Mutating a nanobody against a thioredoxin-dependent peroxiredoxin

The starting design was a 124-residue nanobody with no settled place on its target, a thioredoxin-dependent peroxiredoxin: the prediction could not position it with confidence. Nothing here was measured, and every structure and outcome came from a structure prediction model.

Target: MTLVEGQKAPDFSLVNDKGEQVQLADFRGKYVILYFYPKDMTPGCTTEACDFRDKHDDFSQLNAVVLGVSPDDAQKHTKFIDKHGLPFSLLVDEDHAVAEAYGVWVLKKMYGREYMGIERSTFLIDTEGKLVKVWRKVRVKNHIEEVYAFLAKQEEQ

Starting nanobody: QVQLVESGGGLVQAGGSLRLSCAASRRISSNYDIAWFRQAPGKEREFVAKITLRRGVPTYGDSVKGRFTISRDNAEYLVYLQMDSLKPEDTAVYYCAAGDFQKPLNRPQFYEYWGQGTQVTVSS

A model of the two together, with the target as the first chain:
Amino acid sequence: MTLVEGQKAPDFSLVNDKGEQVQLADFRGKYVILYFYPKDMTPGCTTEACDFRDKHDDFSQLNAVVLGVSPDDAQKHTKFIDKHGLPFSLLVDEDHAVAEAYGVWVLKKMYGREYMGIERSTFLIDTEGKLVKVWRKVRVKNHIEEVYAFLAKQEEQ
Amino acid sequence: QVQLVESGGGLVQAGGSLRLSCAASRRISSNYDIAWFRQAPGKEREFVAKITLRRGVPTYGDSVKGRFTISRDNAEYLVYLQMDSLKPEDTAVYYCAAGDFQKPLNRPQFYEYWGQGTQVTVSS
Repeated sequence: MTLVEGQKAPDFSLVNDKGEQVQLADFRGKYVILYFYPKDMTPGCTTEACDFRDKHDDFSQLNAVVLGVSPDDAQKHTKFIDKHGLPFSLLVDEDHAVAEAYGVWVLKKMYGREYMGIERSTFLIDTEGKLVKVWRKVRVKNHIEEVYAFLAKQEEQ
Repeated sequence: QVQLVESGGGLVQAGGSLRLSCAASRRISSNYDIAWFRQAPGKEREFVAKITLRRGVPTYGDSVKGRFTISRDNAEYLVYLQMDSLKPEDTAVYYCAAGDFQKPLNRPQFYEYWGQGTQVTVSS
């Protein structure tokens, strides 16, 4: 299933790093930058999270919140947040059901082996819950700058 | 210590208007949103409206959309709820609340500061 811009973002209800239940609809009135990543504490995922952290205040000034999603449990998320000073919530998708709804639980191939995993991705969701930009197969370098630039252009209009 | 104080509640006939005010005891960080919730007897608190302090972006609950307007003044210490076309179903205690922008603020448990509430009664 491939989500495209203009569609309603799939709803979810997930537990965050603090054990609180969070729904996408709870953020109406704000942009949501919902990003999916494979695993806490790995080098690429750490760089991505820290890049979002470093732009956190800039996103807040554009009326946007950042939410990260991975299969890691709340305890792993808490350790990841504490270690790197992450100022945003990480959501627990242990059974990958939300990743499946967003079409980012995909077949991967590494060294000839196939396995299911998270496709690094970012979904920009507007104040009414509609997808306005989808980034798939994300390469971390310059990604957060690209997300910021896109959102800043949206706010100018 | 931020204290929120509501004012402007009262008794009004259906079809009438009221304007509620929420005053903060000191300047609140622009990282906060200000919201109105209401609670009728025997019901849970219901989200009414919120406004971001940084950008002034309003959000409304479905039951009040088109009839209520949330706004802030130039001082950024005052938030208003203009309630027009009032119905008996709008009768409730109205609460002002402030919560961190990053939290899921359509739900009351995520608000850090609350006022004591002001009664609005709409007679038929």

Residues are numbered sequentially along each chain, without an antibody numbering scheme. Each trial mutated the nanobody and was compared with the template, meaning the best design up to that point.

Trial 1. Arginine 107 to glycine, in the CDR3 loop, lowered predicted affinity. Glycine removed a long, positive side chain and allowed more backbone freedom. Neither version had a reliable pose, so no contact could explain the drop.

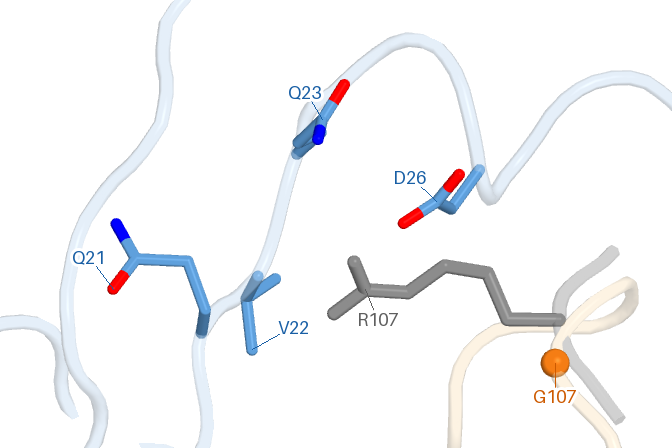
Arginine 107 to glycine near target Gln21, Val22, Gln23 and Asp26, with the old side chain gray, the new one orange and target residues blue. The close-ups each come from a single predicted structure, whose polar contacts are dashed; the description keeps to bonds found in a majority of the models.

Trial 2. Phenylalanine 101 to glutamine and proline 104 to isoleucine, both in CDR3, were together predicted to impair binding. The loop lost an aromatic ring and a backbone constraint at once. The pose stayed uncertain, and neither mutation could be singled out.

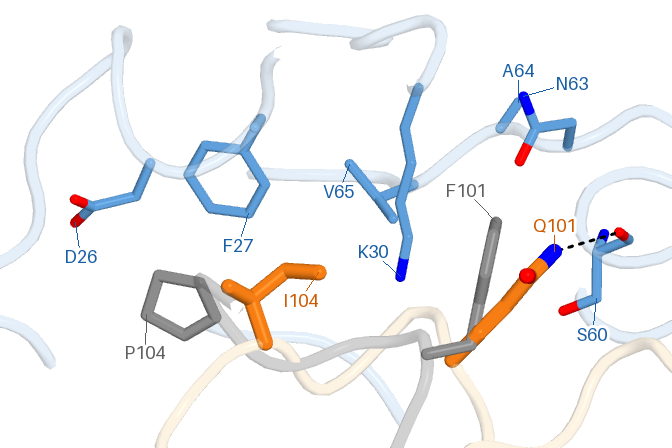
Phenylalanine 101 to glutamine and proline 104 to isoleucine, with target Asp26, Phe27, Lys30 and Val65.

Trial 3. Proline 104 to tyrosine alone left the nanobody less likely to bind, by the model. A large aromatic side chain offered more surface for packing, yet no dependable placement emerged.

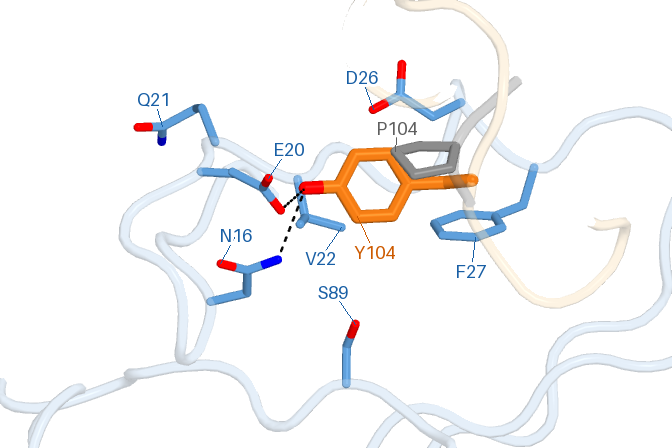
Proline 104 to tyrosine, with target Glu20, Val22, Asp26 and Phe27.

Trial 4. With phenylalanine 101 to leucine and proline 104 to arginine, predicted affinity was lower. This pair kept position 101 hydrophobic and added a positive charge at 104, but yielded no trustworthy contacts to interpret. The starting design remained the template.

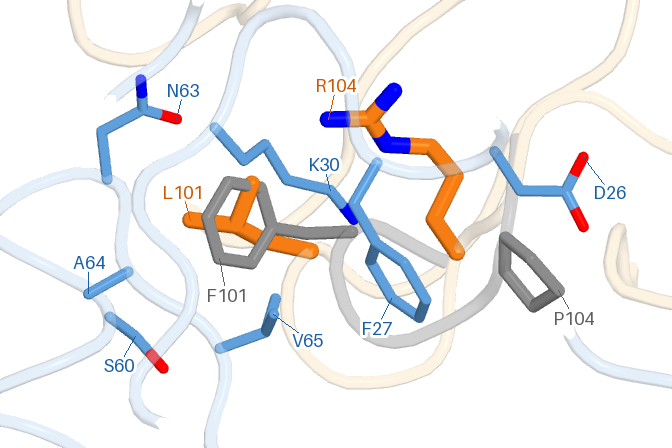
Phenylalanine 101 to leucine and proline 104 to arginine, with target Asp26, Phe27, Lys30 and Val65.

Trial 5. Arginine 107 to asparagine was predicted to improve binding greatly, and the variant became the template. The nanobody now had a confident pose, in which Asn107 rested against target Asp26 and hydrogen-bonded to it. Since glycine had not helped, removing arginine was evidently not enough. A short polar side chain may have fitted this spot better than either.

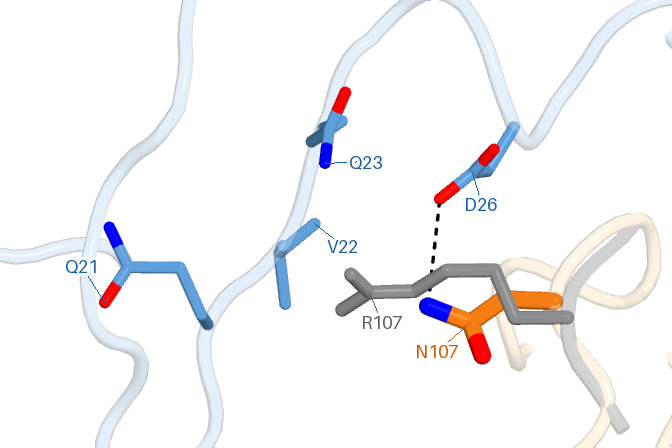
Arginine 107 to asparagine, with target Gln21, Val22, Gln23 and Asp26.

Trial 6. Arginine 54 to methionine in CDR2, with glutamine 102 to methionine in CDR3, made predicted affinity much lower. Met54 lay against target Ser60 and Gln61, as arginine had. Met102 kept glutamine's packing on target His56 and Val65 and reached Phe88, but lost the hydrogen bond to Ser60. Extra hydrophobic contact apparently did not make up for the polar groups removed, though either mutation could have been responsible.

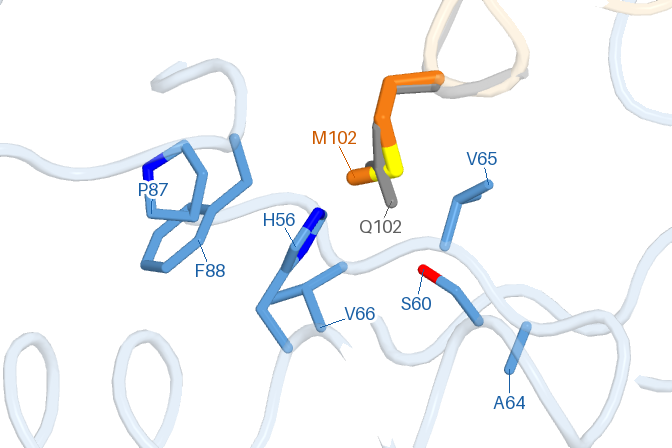
Glutamine 102 to methionine, with target His56, Ser60, Val65 and Phe88.

Trial 7. Lysine 103 to tyrosine, in CDR3, made the design far less likely to bind, by the model. Lys103 had formed a salt bridge with target Glu20, despite sitting near the similarly charged target Lys18. With neutral tyrosine the pose became uncertain, suggesting that the salt bridge outweighed the repulsion.

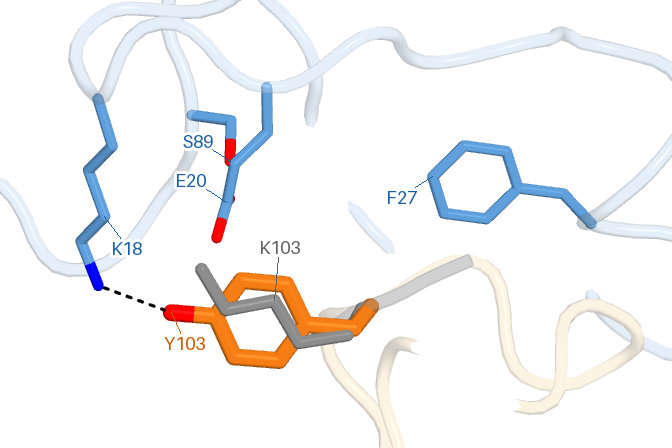
Lysine 103 to tyrosine, with target Lys18, Glu20, Phe27 and Ser89.

Trial 8. Valine 57 to aspartate in CDR2, together with phenylalanine 101 to serine, raised predicted affinity, and both were carried forward. Valine had only grazed target Gly29 and Asn63, and aspartate grazed just Asn63. Ser101 kept the backbone hydrogen bond to target Lys30 but gave up phenylalanine's packing against Lys30, Ser60, Asn63, Ala64 and Val65. These losses did not explain the gain, and neither mutation was tested alone.

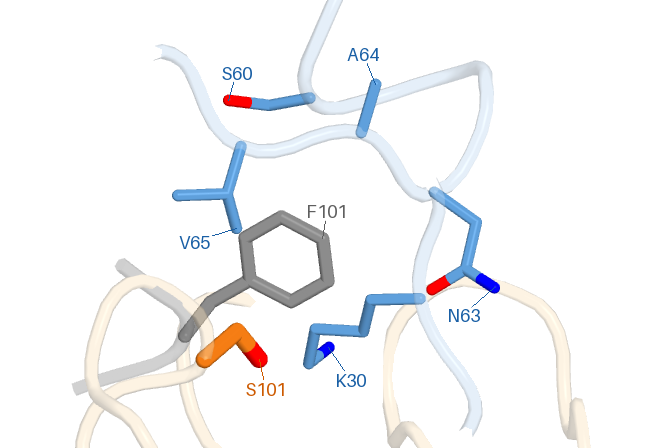
Phenylalanine 101 to serine, with target Lys30, Ser60, Asn63, Ala64 and Val65.

Trial 9. Proline 104 to glutamate was predicted to impair binding severely. The proline ring had nestled against target Asp26 and Phe27, and without it the model could no longer place the nanobody reliably. A negative charge beside Asp26 may have hurt, but the earlier tyrosine result suggested that losing proline was costly in itself.

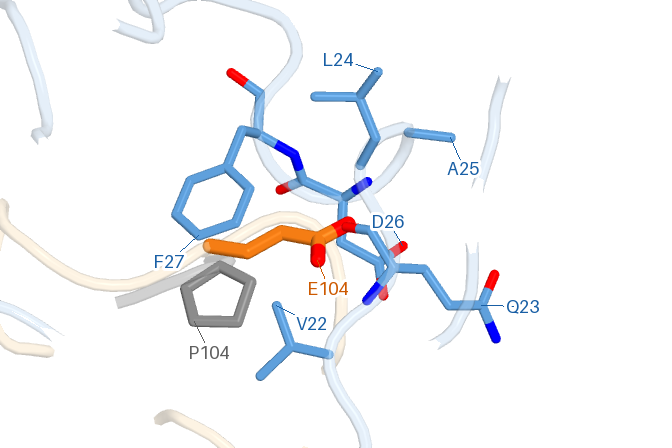
Proline 104 to glutamate, overlaid on the template's pose, with target Val22, Asp26 and Phe27.

Trial 10. After serine 101 to glutamine and glutamine 102 to valine, predicted affinity was far lower. In the template, Ser101 bonded to target Lys30 through the backbone, while Gln102 touched target His56 and Val65 and hydrogen-bonded to Ser60. The variant had no dependable pose. Short, branched valine could not supply that side-chain bond, although the change at 101 may also have contributed.

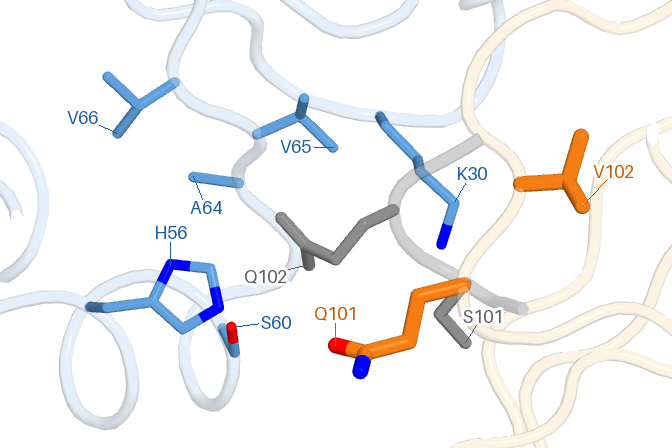
Serine 101 to glutamine and glutamine 102 to valine, overlaid on the template's pose, with target Lys30, His56, Ser60 and Val65.

Trial 11. Proline 104 to phenylalanine sharply lowered predicted affinity. An aromatic ring might in principle have stacked on target Phe27, but proline's contacts with Asp26 and Phe27 gave way to an uncertain pose. Because this replacement was uncharged, proline's compact shape or its restraint on the backbone seemed the likelier requirement.

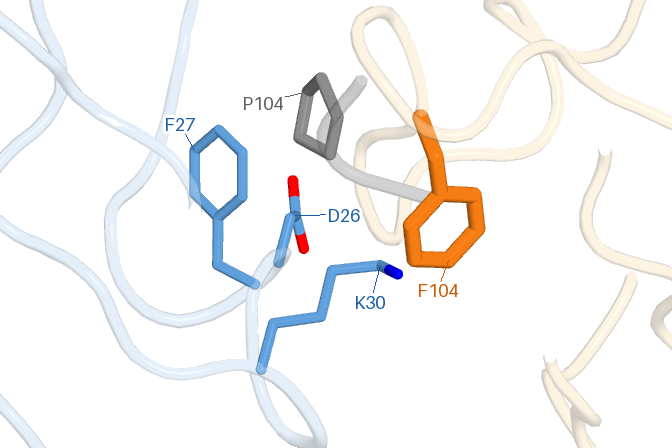
Proline 104 to phenylalanine, overlaid on the template's pose, with target Asp26, Phe27 and Lys30.

Trial 12. Asparagine 106 to leucine, in CDR3, made the nanobody more likely to bind, by the model, and entered the template. Leucine preserved both the packing and the backbone-to-backbone hydrogen bond with target Asp26. It traded asparagine's hydrogen bond to the target Arg28 backbone for packing against that residue. Nanobody Lys50 also lost its bond to that backbone and ended up near the positive target Lys30. Arginine's long hydrocarbon stem can support a leucine, which perhaps outweighed these costs.

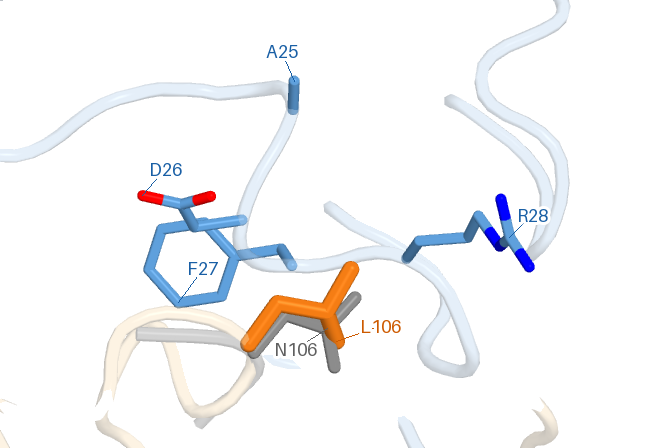
Asparagine 106 to leucine, with target Ala25, Asp26, Phe27 and Arg28.

Trial 13. Proline 104 to valine, combined with leucine 106 to tyrosine, was predicted to impair binding heavily. The original pair had covered target Asp26, Phe27 and Arg28, whereas the variant could not be placed with confidence. Losing proline might have been enough, so this said little about tyrosine at 106.

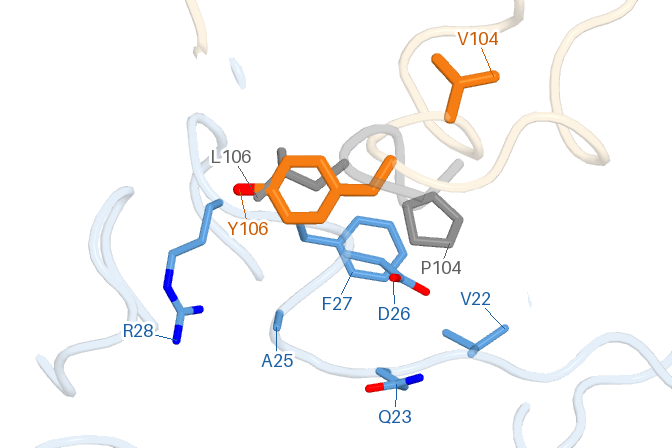
Proline 104 to valine and leucine 106 to tyrosine, with target Asp26, Phe27 and Arg28.

Trial 14. Aspartate 57 to tyrosine left predicted affinity about the same, and the template was kept. Tyrosine packed against target Asn63, as aspartate by now did, and also reached target Glu155, touching it and forming a hydrogen bond. Meanwhile nanobody Arg55 lost its salt bridge to Glu155, so one interaction may simply have replaced another.

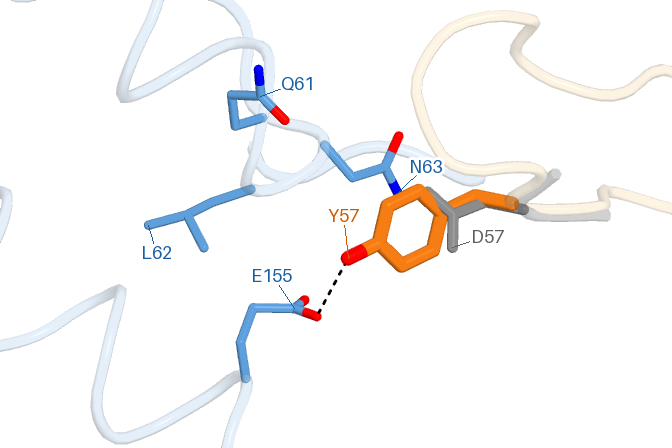
Aspartate 57 to tyrosine, with target Gln61, Leu62, Asn63 and Glu155.

Trial 15. With phenylalanine 110 to proline, in CDR3, the design was much less likely to bind, by the model. Phe110 had leaned on target Glu20, the salt-bridge partner of nanobody Lys103, while proline made no lasting contact. The loss of that packing, or a distorted loop, could have accounted for the drop.

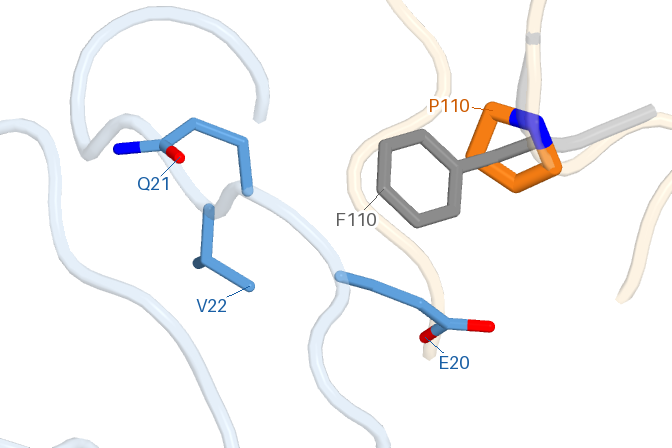
Phenylalanine 110 to proline, with target Glu20, Gln21 and Val22.

Trial 16. Serine 101 to tyrosine and glutamine 102 to arginine made little difference to predicted affinity and were not kept. Tyr101 exchanged the backbone bond to target Lys30 for a hydrogen bond to His56 and packing on Ser60 and Val65. Arg102 retained glutamine's contact with target His56 and bonded to the Pro87 backbone. Nanobody Arg54 also gained a salt bridge with the target's Asp57. The added contacts brought no net benefit.

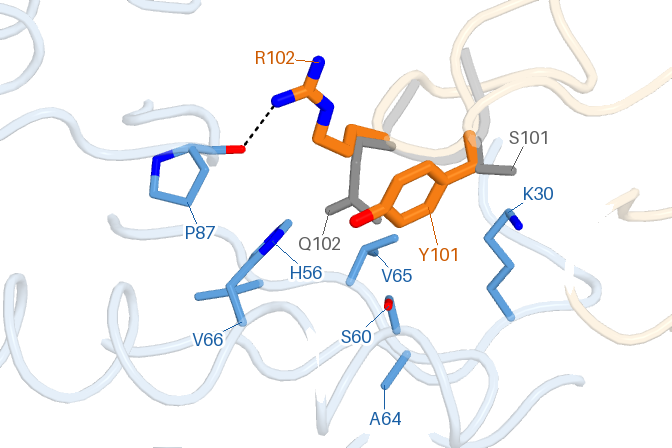
Serine 101 to tyrosine and glutamine 102 to arginine, with target Lys30, His56, Ser60, Val65 and Pro87.

Trial 17. Glutamine 109 to histidine, in CDR3, left predicted binding essentially unchanged, so glutamine stayed. It had only brushed target Gln21, and histidine only brushed Glu20, consistent with a position at the rim of the interface.

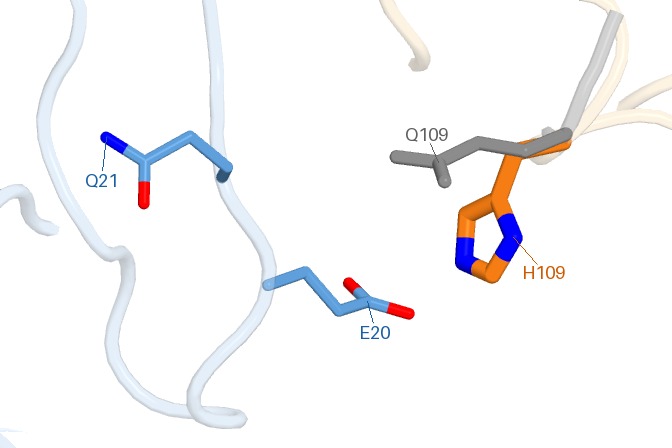
Glutamine 109 to histidine, with target Glu20 and Gln21.

Trial 18. Proline 104 to aspartate made predicted affinity far lower. The packing on target Asp26 and Phe27 again gave way to an unreliable pose. Aspartate was small enough to argue against bulk as the sole problem, adding to the case that proline shaped the loop.

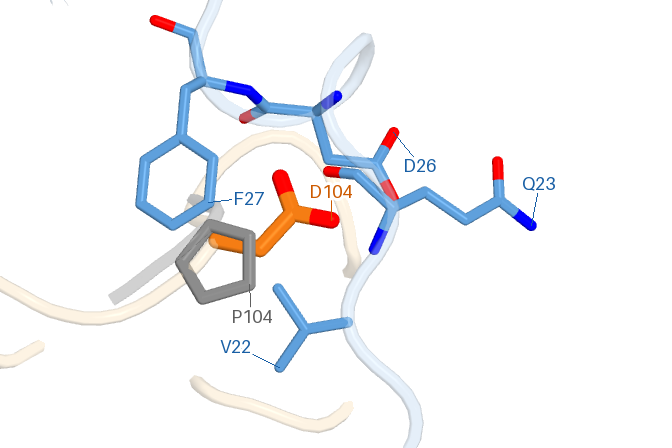
Proline 104 to aspartate, overlaid on the template's pose, with target Val22, Gln23, Asp26 and Phe27.

The best design was the template from trial 12. It carried valine 57 to aspartate, phenylalanine 101 to serine, asparagine 106 to leucine and arginine 107 to asparagine. It had a confident interface and far higher predicted affinity than the start.

Final nanobody: QVQLVESGGGLVQAGGSLRLSCAASRRISSNYDIAWFRQAPGKEREFVAKITLRRGDPTYGDSVKGRFTISRDNAEYLVYLQMDSLKPEDTAVYYCAAGDSQKPLLNPQFYEYWGQGTQVTVSS

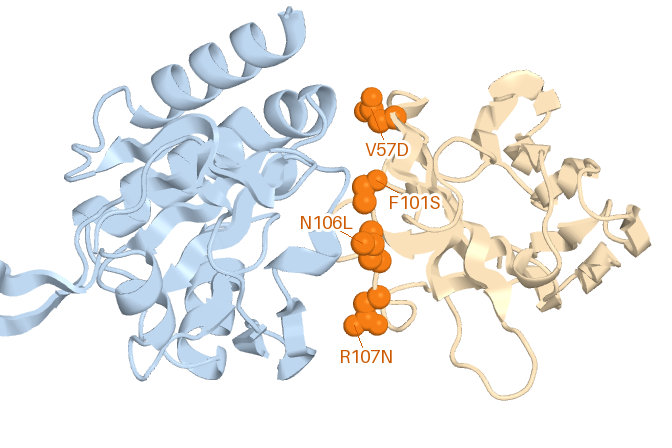
The whole final complex, with the target pale blue, the nanobody pale orange and side chains that differ from the start as orange spheres.

On this target, the predictions favored a CDR3 fitted around the stretch from Asp26 to Lys30. Target Asp26 was central, touching nanobody Pro104, Leu106 and Asn107 and forming backbone hydrogen bonds with Leu105 and Leu106. The preferred side chains were proline at 104, a hydrophobic leucine at 106 against target Arg28, and a short, polar asparagine at 107, although its hydrogen bond did not persist in the final design.

At target Glu20, the model favored a positive lysine at 103 and an aromatic phenylalanine at 110. Further salt bridges joined nanobody Asp33, Arg55 and Asp62 to target Lys30, Glu155 and Arg28 respectively, but none of those three nanobody residues was mutated. Positions 57 and 109 tolerated substitution, as did 101 and 102 when changed together to tyrosine and arginine.

The predictions argued against replacing Pro104, removing the charge at 103, or putting glycine at 107 or proline at 110. Hydrophobic residues at 102 also fared poorly, though they were only tried alongside other mutations.